The target is the NERD domain-containing protein from Aeromicrobium, and the binder is a 63-residue minibinder. Structures and outcomes alike are computed here; no experiment stands behind them.

Target sequence: MSRRNVRSVDPLSRPRLRVVQGEAPEPTEAPPERSDATDVLAGTLIDAFGDRVLFLFHRRLAGQTGDLPIIAVTAAGVHLVEPRSYPGKKVRASRDGSTFVIGGVRHTRIAEQMQQHAEALQATVSTGPIADATVHTSYCFVDGDLPLRPLEVGGVRVLSVRSTLRRLRAGGSLDERQVEALHRDLSRRLVRS

Starting binder sequence: MRRRGKGETEEERREREIRRAERQIINYPEVIDYAKDSGNPELLKKVMKKFEKAVKEYESLQQ

A model of the two together, with the target as the first chain:
Amino acid sequence: MSRRNVRSVDPLSRPRLRVVQGEAPEPTEAPPERSDATDVLAGTLIDAFGDRVLFLFHRRLAGQTGDLPIIAVTAAGVHLVEPRSYPGKKVRASRDGSTFVIGGVRHTRIAEQMQQHAEALQATVSTGPIADATVHTSYCFVDGDLPLRPLEVGGVRVLSVRSTLRRLRAGGSLDERQVEALHRDLSRRLVRS
Amino acid sequence: MRRRGKGETEEERREREIRRAERQIINYPEVIDYAKDSGNPELLKKVMKKFEKAVKEYESLQQ
């Protein structure tokens, strides 16, 4: 049985040599799947911060659709990091800064979803043991062409891998026990995707 | 009074090492589960080694 994203080829009354000859016909849905940006970034973060930053991967908030791919807990609070991969594409913002324009294509849902996830994650943190901890958001483009000047979309910073590392390295007001308590609480309350 | 010189006693160093090992023990099960789900065998091997090392260090510090 095919998955919900149907890539089936309509069986034809007459064979089409070019279409049905290949063992792996091209997908029928939108552009090719993004590369595994979460894996690229996660590997880098684990190498850099395995003993200093506490992580959660692929978590969901109750009542929300979509995946929180990387959560990092540091002395600065809770970082919600969304990795993205658009090889060879220019990554820009719309003129009013509210949406992404990637490779000339407007992507309105990326910023909308981040806003919803950030608000829900902050509400979750605010009911936990470190209620005053701040949720910090960022996108991390593991590839693509980012402008040299700082970029924000919907008020969220758009970072390279290098800039993401620098941000997570920064200190903050939470001590190690608070960081551990915050991570433990989120680990228990955020279901795995 | 602020302390001068080295800045860390032997007991403070031992406590710091215990907490470091504890953080690794807390962190690496999440990382291992991620690596298994991602199907990245090089990452999984690496994090399993780090986890085993952290457990050994923790146990040695708790004698």
């Amino acid at each position: 049985m095919s998955r919900r994203n149907v890539r089936s080829v309509d069986p034809l009354s007459r064979p089409r040599l070019r279409v049905v000859q290949g063992e792996a016909p091209e997908p029928t849905e939108a552009p090719p799947e993004r590369s595994d940006a979460t894996d690229v970034l996660a590997g880098t973060l684990i190498d850099a911060f395995g003993d200093r930053v506490l992580f959660l991967f692929h978590r969901r908030l109750a009542g929300q659709t979509g995946d929180l791919p990387i959560i990092a807990v540091t002395a600065a609070g809770v970082h919600l990091v969304e990795p993205r991969s658009y090889p060879g594409k220019k990554v820009r913002a719309s003129r009013d800064g509210s949406t992404f324009v990637i490779g000339g294509v407007r992507h309105t849902r990326i910023a909308e979803q981040m806003q919803q996830h950030a608000e829900a994650l902050q509400a979750t943190v605010s009911t936990g043991p470190i209620a005053d901890a701040t949720v910090h958001t960022s996108y991390c483009f593991v590839d693509g062409d980012l402008p040299l000047r700082p970029l924000e979309v919907g008020g969220v910073r758009v970072l390279s891998v290098r800039s993401t590392l620098r941000r997570l390295r920064a200190g903050g007001s939470l001590d190690e026990r608070q960081v551990e308590a915050l991570h433990r609480d989120l680990s228990r309350r955020l279901v795995r995707s | 009074m602020r302390r001068r010189g080295k800045g860390e006693t032997e007991e403070e160093r031992r406590e710091r090492e215990i907490r470091r090992a504890e953080r690794q023990i807390i962190n690496y099960p999440e990382v291992i589960d991620y690596a298994k789900d991602s199907g990245n065998p090089e990452l999984l091997k690496k994090v399993m080694k780090k986890f085993e090392k952290a457990v050994k260090e923790y146990e040695s510090l708790q004698q």

The starting design meets the target mostly through its first helix. Binder Asn27 sits near the middle, its side chain hydrogen-bonding to the backbone of target Gly50, Val53 and Phe55. On one side, binder Arg23 pairs with target Glu176 and reaches the backbone of Asp51. On the other, binder Glu30 and Asp33 form salt bridges with target Arg192, Glu30 also pairs with Arg59, and binder Tyr34 lies among Thr38, Asp39, Ala42, Phe57 and His58. The second helix adds a salt bridge from binder Lys46 to target Asp47. This design is the first current lead.

Round 1 concerns binder Arg19, on the first helix, which sits near target Arg177, a residue of the same charge. What does the mutation Arg19Glu do?

Result: Arg19Glu is computed to be neutral, and the starting design stays the current lead. The old arginine faces a like charge, but the model finds no reliable placement for the new glutamate, so the contacts do not show why reversing the charge changes so little.

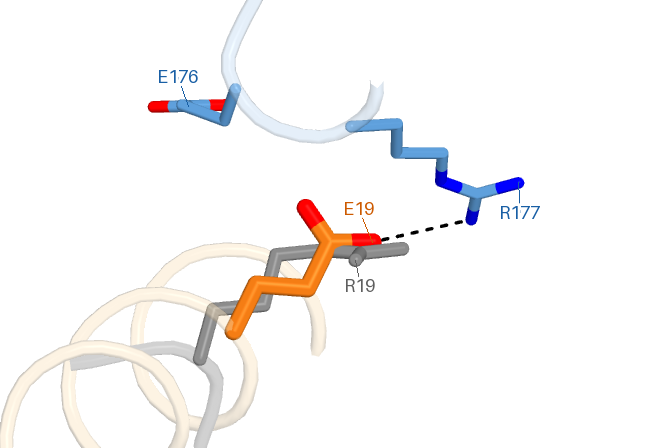
Close-up of Arg19Glu, with the old side chain gray, the new one orange, and target Glu176 and Arg177 blue. In every panel, a dashed line is a polar contact in that particular model; the text counts only contacts that most of the models share.

Round 2 combines three first-helix mutations: Arg23Met, Tyr28Trp and Glu30Leu. Two charged side chains give way to oily ones, and one aromatic replaces another. Is the exchange worthwhile?

Result: It is computed to be neither favorable nor unfavorable, so the lead is unchanged. Met23 gives up the salt bridge to target Glu176 but rests against Leu54, while Trp28 lies more firmly on Ile46 and Gly50. Leu30 loses both arginine partners and has only slight contact with its surroundings. Gains in greasy contact may offset lost charge pairing, though the three effects cannot be separated.

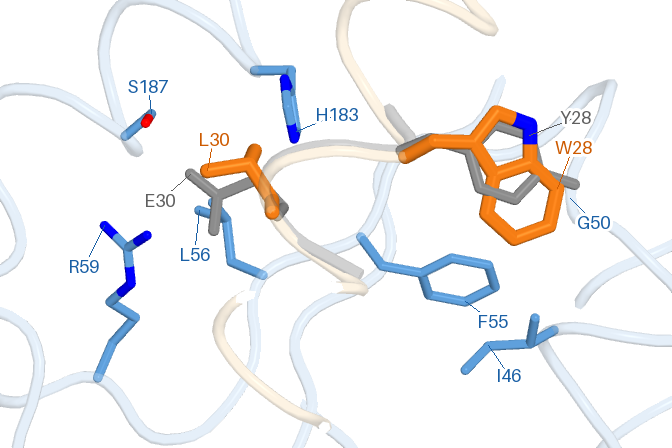
Close-up of Glu30Leu and Tyr28Trp, with target Ile46, Gly50, Phe55, Leu56, Arg59, His183 and Ser187.

Round 3 turns to binder Ile32, a first-helix residue with no lasting contact with the target. What follows from Ile32Ala?

Result: No real change is computed, favorable or unfavorable, and the lead stands. Alanine touches the target no more than isoleucine does. Binder Arg20 gains a salt bridge with target Asp51, yet that does not lift the design.

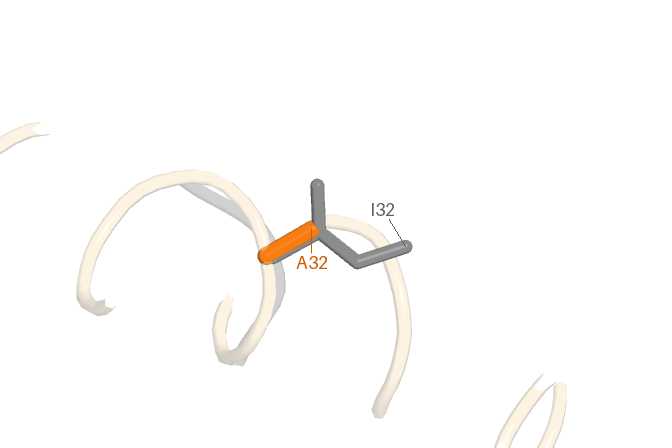
Close-up of Ile32Ala, where no target residue is close enough to be drawn.

Round 4 returns to position 19 with Arg19Gly, which removes the side chain altogether. Does the binder miss it?

Result: Apparently not: the mutation is computed to be neutral, and the lead is kept. Gly19 makes no steady contact, while neighboring Arg23 and Ile26 pick up contacts with target Arg52 and Leu54. Since the glutamate variant is also neutral, the likely inference is that this position matters little in the starting design.

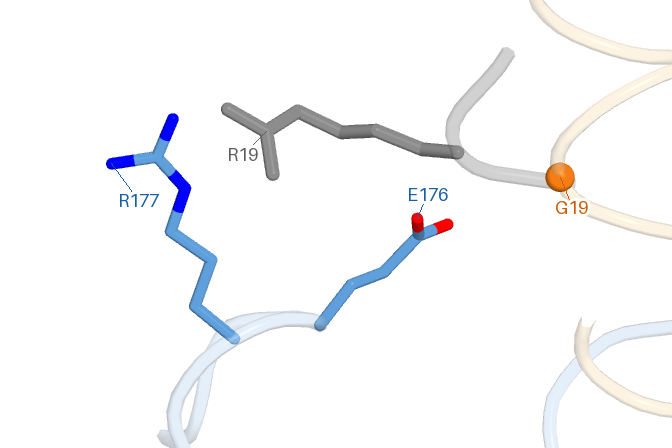
Close-up of Arg19Gly, with target Glu176 and Arg177.

Round 5 brings together Arg23Glu and Ser38Met on the first helix and Leu43Tyr on the second. Ser38 lies lightly against target Asp39, and Leu43 against Gly43. How does the trio fare?

Result: It is computed to be unfavorable, and the lead is retained. None of the three new side chains has a reliable placement. A plausible reason is that Glu23 brings negative charge toward target Asp51 and Glu176, where arginine had been attractive, but the other two mutations may share the blame.

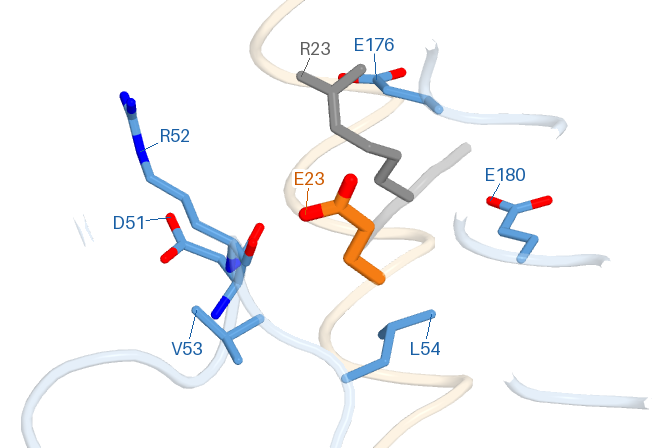
Close-up of Arg23Glu, with target Asp51, Arg52, Val53, Leu54, Glu176 and Glu180.

Round 6 tests the second helix alone. Binder Lys46 forms a salt bridge with target Asp47; can Lys46His do its job?

Result: The swap is computed to be neutral, leaving the lead in place. His46 replaces the salt bridge with a hydrogen bond to the same aspartate, and binder Arg23 gains a salt bridge with target Glu180. Keeping a polar link to Asp47 may be enough here.

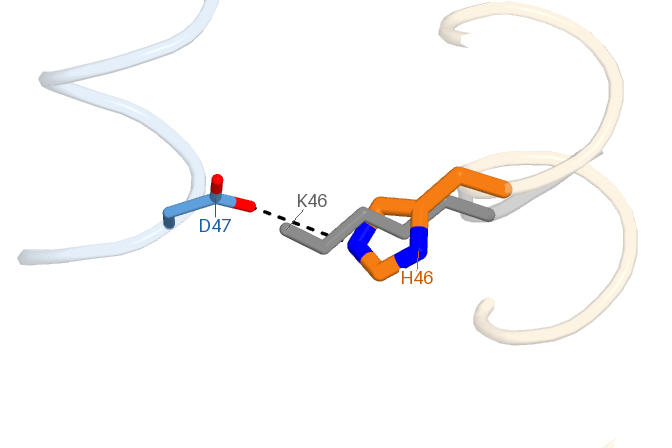
Close-up of Lys46His, with target Asp47.

Round 7 joins Arg19Gln, Ile26Leu and Glu30Arg, all on the first helix. Ile26 lies lightly near target Glu180 and His183, and Glu30 pairs with Arg59 and Arg192. What does the set do?

Result: Computed as unfavorable, it is not carried forward. The model places none of the new side chains with confidence. The likeliest problem is Arg30, which would put positive charge beside two target arginines, though the round does not isolate it.

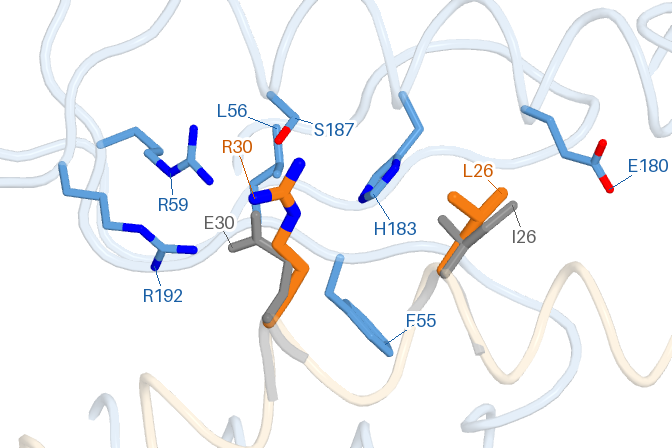
Close-up of Glu30Arg and Ile26Leu, the variant laid onto the earlier design's pose, with target Phe55, Leu56, Arg59, Glu180, His183, Ser187 and Arg192.

Round 8 mutates Gln24Glu, Asn27Arg and Glu30Asp together. Gln24 rests on target Asp51, Asn27 holds the backbone of three target residues, and Glu30 pairs with two arginines. Do the replacements serve as well?

Result: They do not; the combination is computed to be unfavorable, and the lead remains. No reliable placement emerges for any of them. Arginine is much larger than asparagine, so it may not fit the same backbone-facing spot, but the three changes remain entangled.

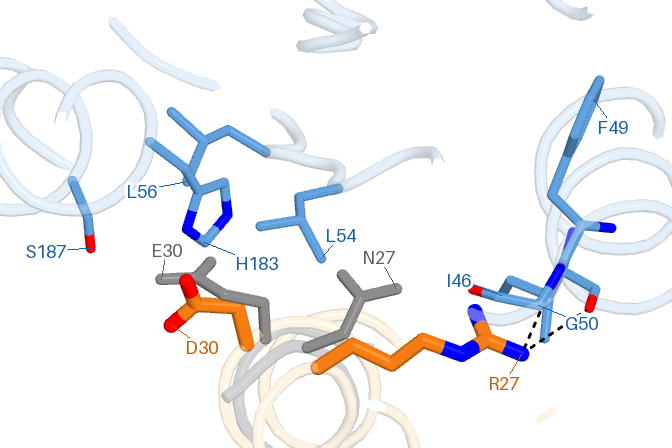
Close-up of Glu30Asp and Asn27Arg, with target Ile46, Phe49, Gly50, Leu54, Leu56, His183 and Ser187.

Round 9 changes one residue, Pro41Glu, in the second helix. Proline here has no steady contact with the target. Can the mutation matter?

Result: It is computed to be strongly favorable, and the Pro41Glu design becomes the current lead. Glu41 itself still touches nothing on the target. Elsewhere, binder Arg20 pairs with Asp51, Arg23 rests on Arg52 and Ile26 on Leu54. Proline restricts a protein's backbone, so the benefit may come through the binder's own shape, but the contacts do not settle this.

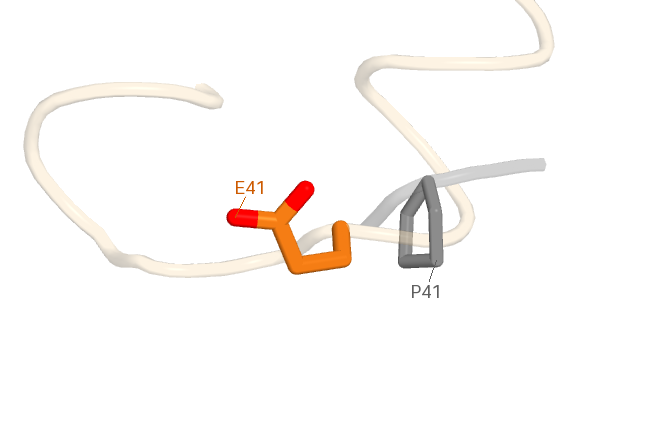
Close-up of Pro41Glu, where no target residue is close enough to be drawn.

Round 10 mutates the new lead at Arg23Leu, Tyr34Phe and Lys46Gln. All three residues have polar or charged links to the target: Arg23 with Asp51 and Glu176, Tyr34 with Asp39, Lys46 with Asp47. What happens when those links are trimmed?

Result: The outcome is computed to be unfavorable, so the Pro41Glu design stays in front. Leu23 keeps oily contact with Leu54, and Phe34 keeps its aromatic ring among the same neighbors, but the salt bridges and the hydrogen bonds to Asp39 vanish. Gln46 has no steady contact. Losing so much polar pairing at once is a reasonable explanation.

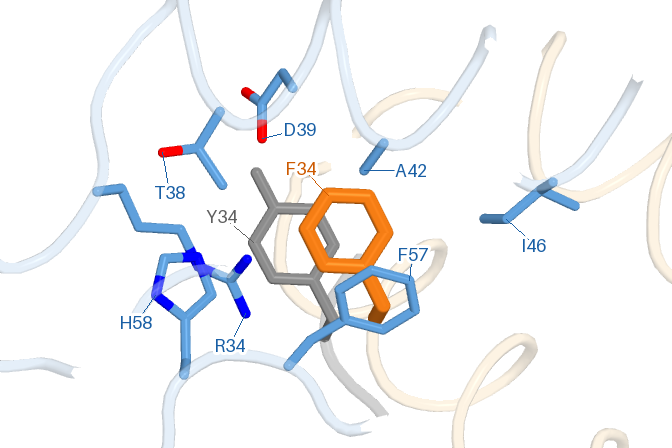
Close-up of Tyr34Phe, with target Arg34, Thr38, Asp39, Ala42, Ile46, Phe57 and His58.

Round 11 takes Tyr28Gln, Glu30Met and Asp33Leu together. Tyr28 lies on target Ile46, while Glu30 and Asp33 pair with Arg59 and Arg192 respectively. Does the first helix tolerate this?

Result: This set is computed to be strongly unfavorable, and the lead holds. None of the new side chains is placed reliably. Two negative charges facing target arginines disappear together, which probably hurts, although the loss of the aromatic ring could also contribute.

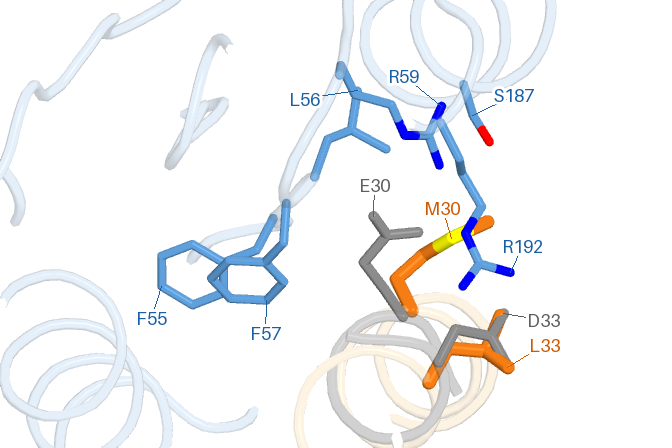
Close-up of Glu30Met and Asp33Leu, with target Phe55, Leu56, Phe57, Arg59, Ser187 and Arg192.

Round 12 pairs Asp37Gly and Ser38Arg, near the end of the first helix, with Val47Ala on the second. Only Ser38 is near the target, lightly touching Asp39. What does the trio achieve?

Result: It is computed to be favorable, and all three mutations join the current lead. Arg38 forms salt bridges with target Asp36 and Asp39, a natural match of opposite charges and a likely source of the gain. Gly37 and Ala47 have no steady contact, so their share is unknown. The new pose also gives up a salt bridge from binder Lys50 to Asp47.

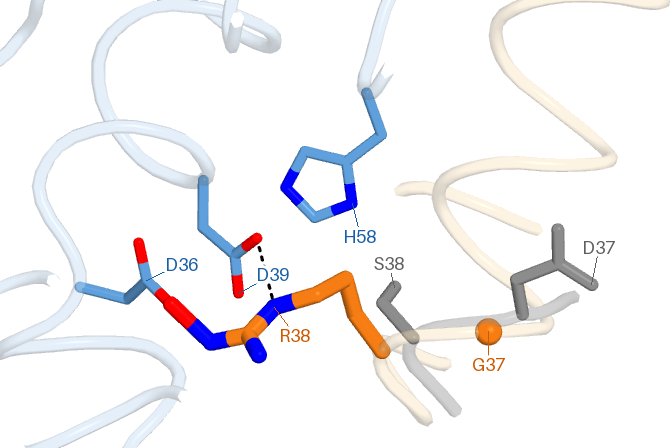
Close-up of Ser38Arg and Asp37Gly, with target Asp36, Asp39 and His58.

Round 13 applies Arg19Gly, Arg20Lys and Tyr28Phe. In this lead, Arg19 pairs with target Glu176, Arg20 with Asp51, and Tyr28 rests on Ile46. Can the binder afford the changes?

Result: Yes, by the computation: the set is favorable and becomes the current lead. Two salt bridges go, but binder Arg23 gains others with target Asp51 and Glu180. Phe28 stays on Ile46 and adds Gly50, as suits an aromatic ring without a polar group. Which mutation earns the improvement remains unresolved.

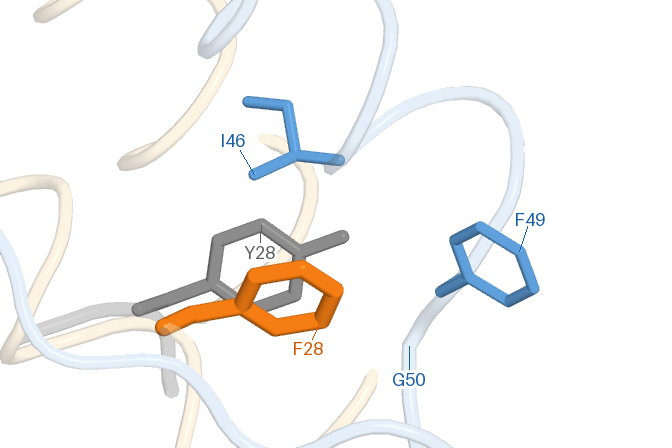
Close-up of Tyr28Phe, with target Ile46, Phe49 and Gly50.

Round 14 makes Gln24Glu, Asn27Lys and Asp33Glu. Gln24 lies on target Gly50 and Asp51, Asn27 bonds to the backbone of Gly50, Val53 and Phe55, and Asp33 pairs with Arg192. Are these close enough substitutes?

Result: Far from it: they are computed to be strongly unfavorable, and the lead is unchanged. Glu24 now sits near the like-charged Asp51. Lys27 reaches the backbone of Phe49 and Gly50 instead, losing Val53 and Phe55, and Glu33 touches Arg192 without the salt bridge. The longer lysine may be a poor substitute for compact asparagine, but the round does not single it out.

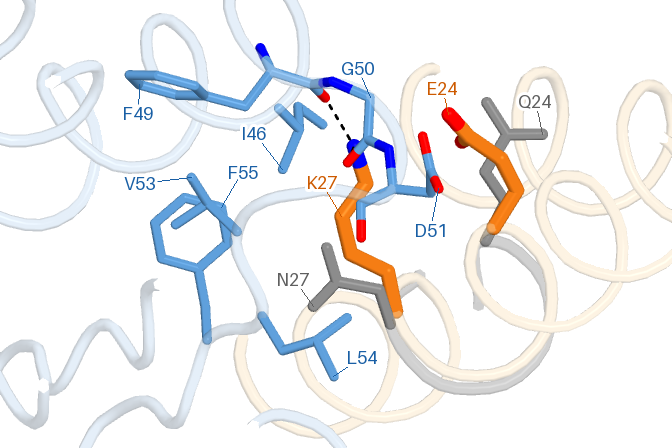
Close-up of Asn27Lys and Gln24Glu, with target Ile46, Phe49, Gly50, Asp51, Val53, Leu54 and Phe55.

Round 15 places Asn27Lys alongside Arg2Glu and Glu15Ile, two residues without steady target contact. What is the verdict this time?

Result: Again the computation is strongly unfavorable, and the lead survives. Lys27 shows the same altered backbone bonding, losing Val53 and Phe55. Because Glu2 and Ile15 remain clear of the target, position 27 is the natural suspect, though not yet an isolated one.

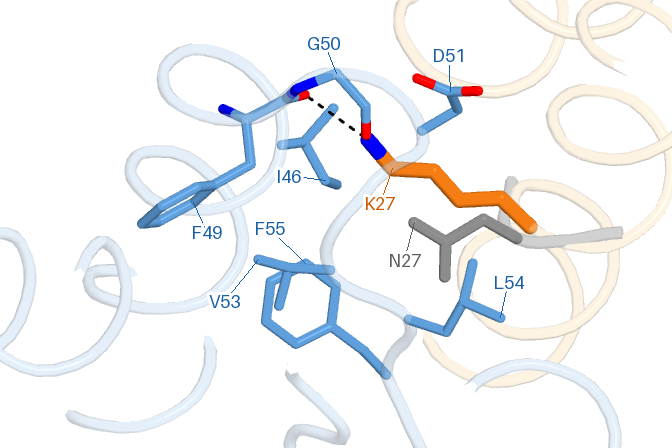
Close-up of Asn27Lys, with target Ile46, Phe49, Gly50, Asp51, Val53, Leu54 and Phe55.

Round 16 sets Arg23Asn and Glu30Asp beside Lys46Arg on the second helix. Arg23 pairs with target Asp51, Glu176 and Glu180; Glu30 with Arg59 and Arg192; Lys46 with Asp47. Which links last, and is that enough?

Result: The combination is computed to be strongly unfavorable and is set aside. Asp30 and Arg46 both keep their salt bridges. Asn23 keeps a hydrogen bond to the backbone of Asp51 but, being uncharged, loses all three of its own. That is the clearest loss, yet the mutations were not tested separately.

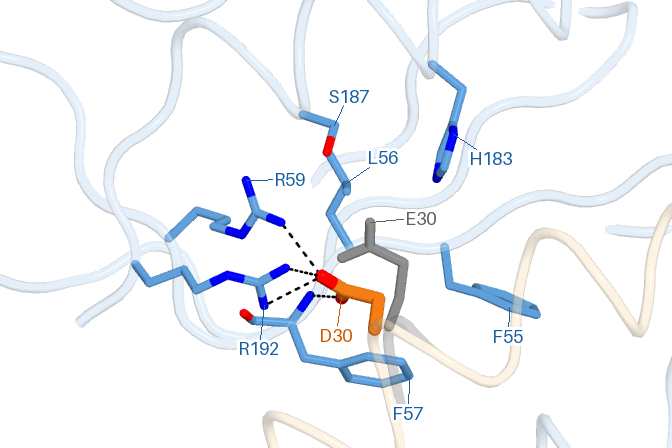
Close-up of Glu30Asp, with target Phe55, Leu56, Phe57, Arg59, His183, Ser187 and Arg192.

Round 17 introduces Lys20Asn, Asp33Gln and Tyr34Asn on the first helix. Lys20 rests on target Asp51, Asp33 pairs with Arg192, and Tyr34 lies among Thr38, Asp39, Phe57 and His58. How does the lead respond?

Result: A strongly unfavorable outcome is computed, and the lead stays put. The whole pose shifts. Asn34 keeps only Phe57, Gln33 exchanges its salt bridge for a hydrogen bond, and Arg23 loses its pairings with Asp51 and Glu180. Replacing a large aromatic ring with a small polar group probably leaves this area poorly filled, but the credit for the damage is shared.

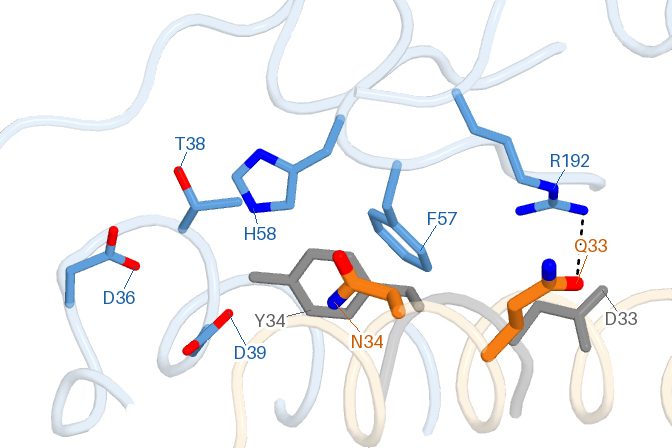
Close-up of Tyr34Asn and Asp33Gln, with target Asp36, Thr38, Asp39, Phe57, His58 and Arg192.

Round 18 repeats Arg2Glu and Glu15Ile, now with Lys36Glu. None of the three original residues has steady contact with the target. Does changing them move the prediction?

Result: Hardly at all; the set is computed to be neutral, and the lead from round 13 is kept. The new side chains also stay clear of the target. As Arg2Glu and Glu15Ile do no evident harm here, the loss in round 15 points more firmly to Asn27Lys.

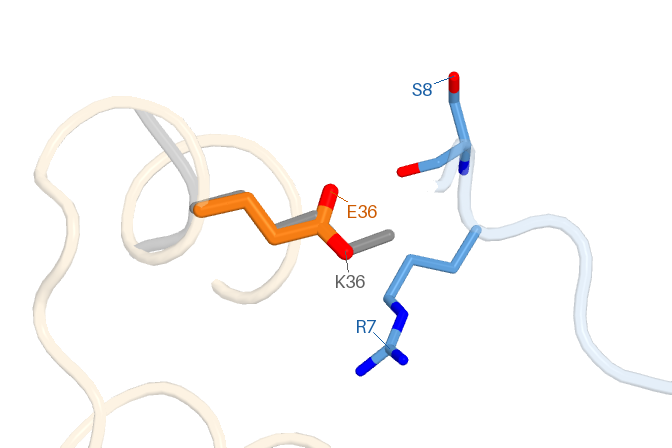
Close-up of Lys36Glu, the old binder laid onto the new pose, with target Arg7 and Ser8.

The overall best is therefore the round 13 design, computed to be far more favorable than the start. It carries Arg19Gly, Arg20Lys, Tyr28Phe, Asp37Gly, Ser38Arg, Pro41Glu and Val47Ala.

Final binder sequence: MRRRGKGETEEERREREIGKAERQIINFPEVIDYAKGRGNEELLKKAMKKFEKAVKEYESLQQ

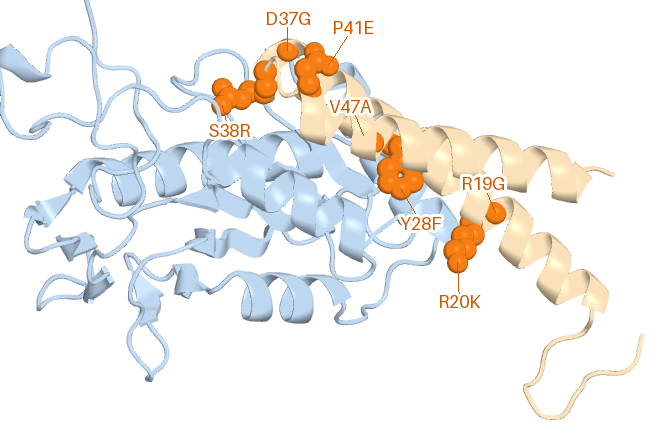
The whole final complex, with the target pale blue, the binder pale orange, and the side chains that differ from the start as orange spheres.

What the predictions favor is a first helix whose side chains match the target's changing surface. At binder position 27 they favor a compact polar asparagine that reaches the backbone of target Gly50, Val53 and Phe55; lysine is the best-supported thing to avoid, and arginine also appears in a losing set. Near target Asp51, Glu176 and Glu180, position 23 suits arginine in the final pose, although methionine was tolerated in an early combination. Position 28 favors an aromatic ring over target Ile46 and Gly50.

Farther along, negative charge suits positions 30 and 33, facing target Arg59 and Arg192. Aspartate is the safer choice at 33, while the evidence at 30 is mixed, since leucine was once neutral in company. Tyrosine at 34 combines a ring with a hydrogen bond to Asp39, and every set that replaces it does worse. Arginine at 38 is a promising partner for target Asp36 and Asp39. On the second helix, position 46 favors a polar or positive side chain that keeps hold of Asp47.

Contact is not everything: Pro41Glu, tested alone, brings a large predicted gain without touching the target. Position 19, by contrast, accepts glycine. The predictions advise against putting like charges together, stripping out several polar links at once, or assuming that a similar residue will make the same contacts. Where mutations came together, these lessons remain provisional.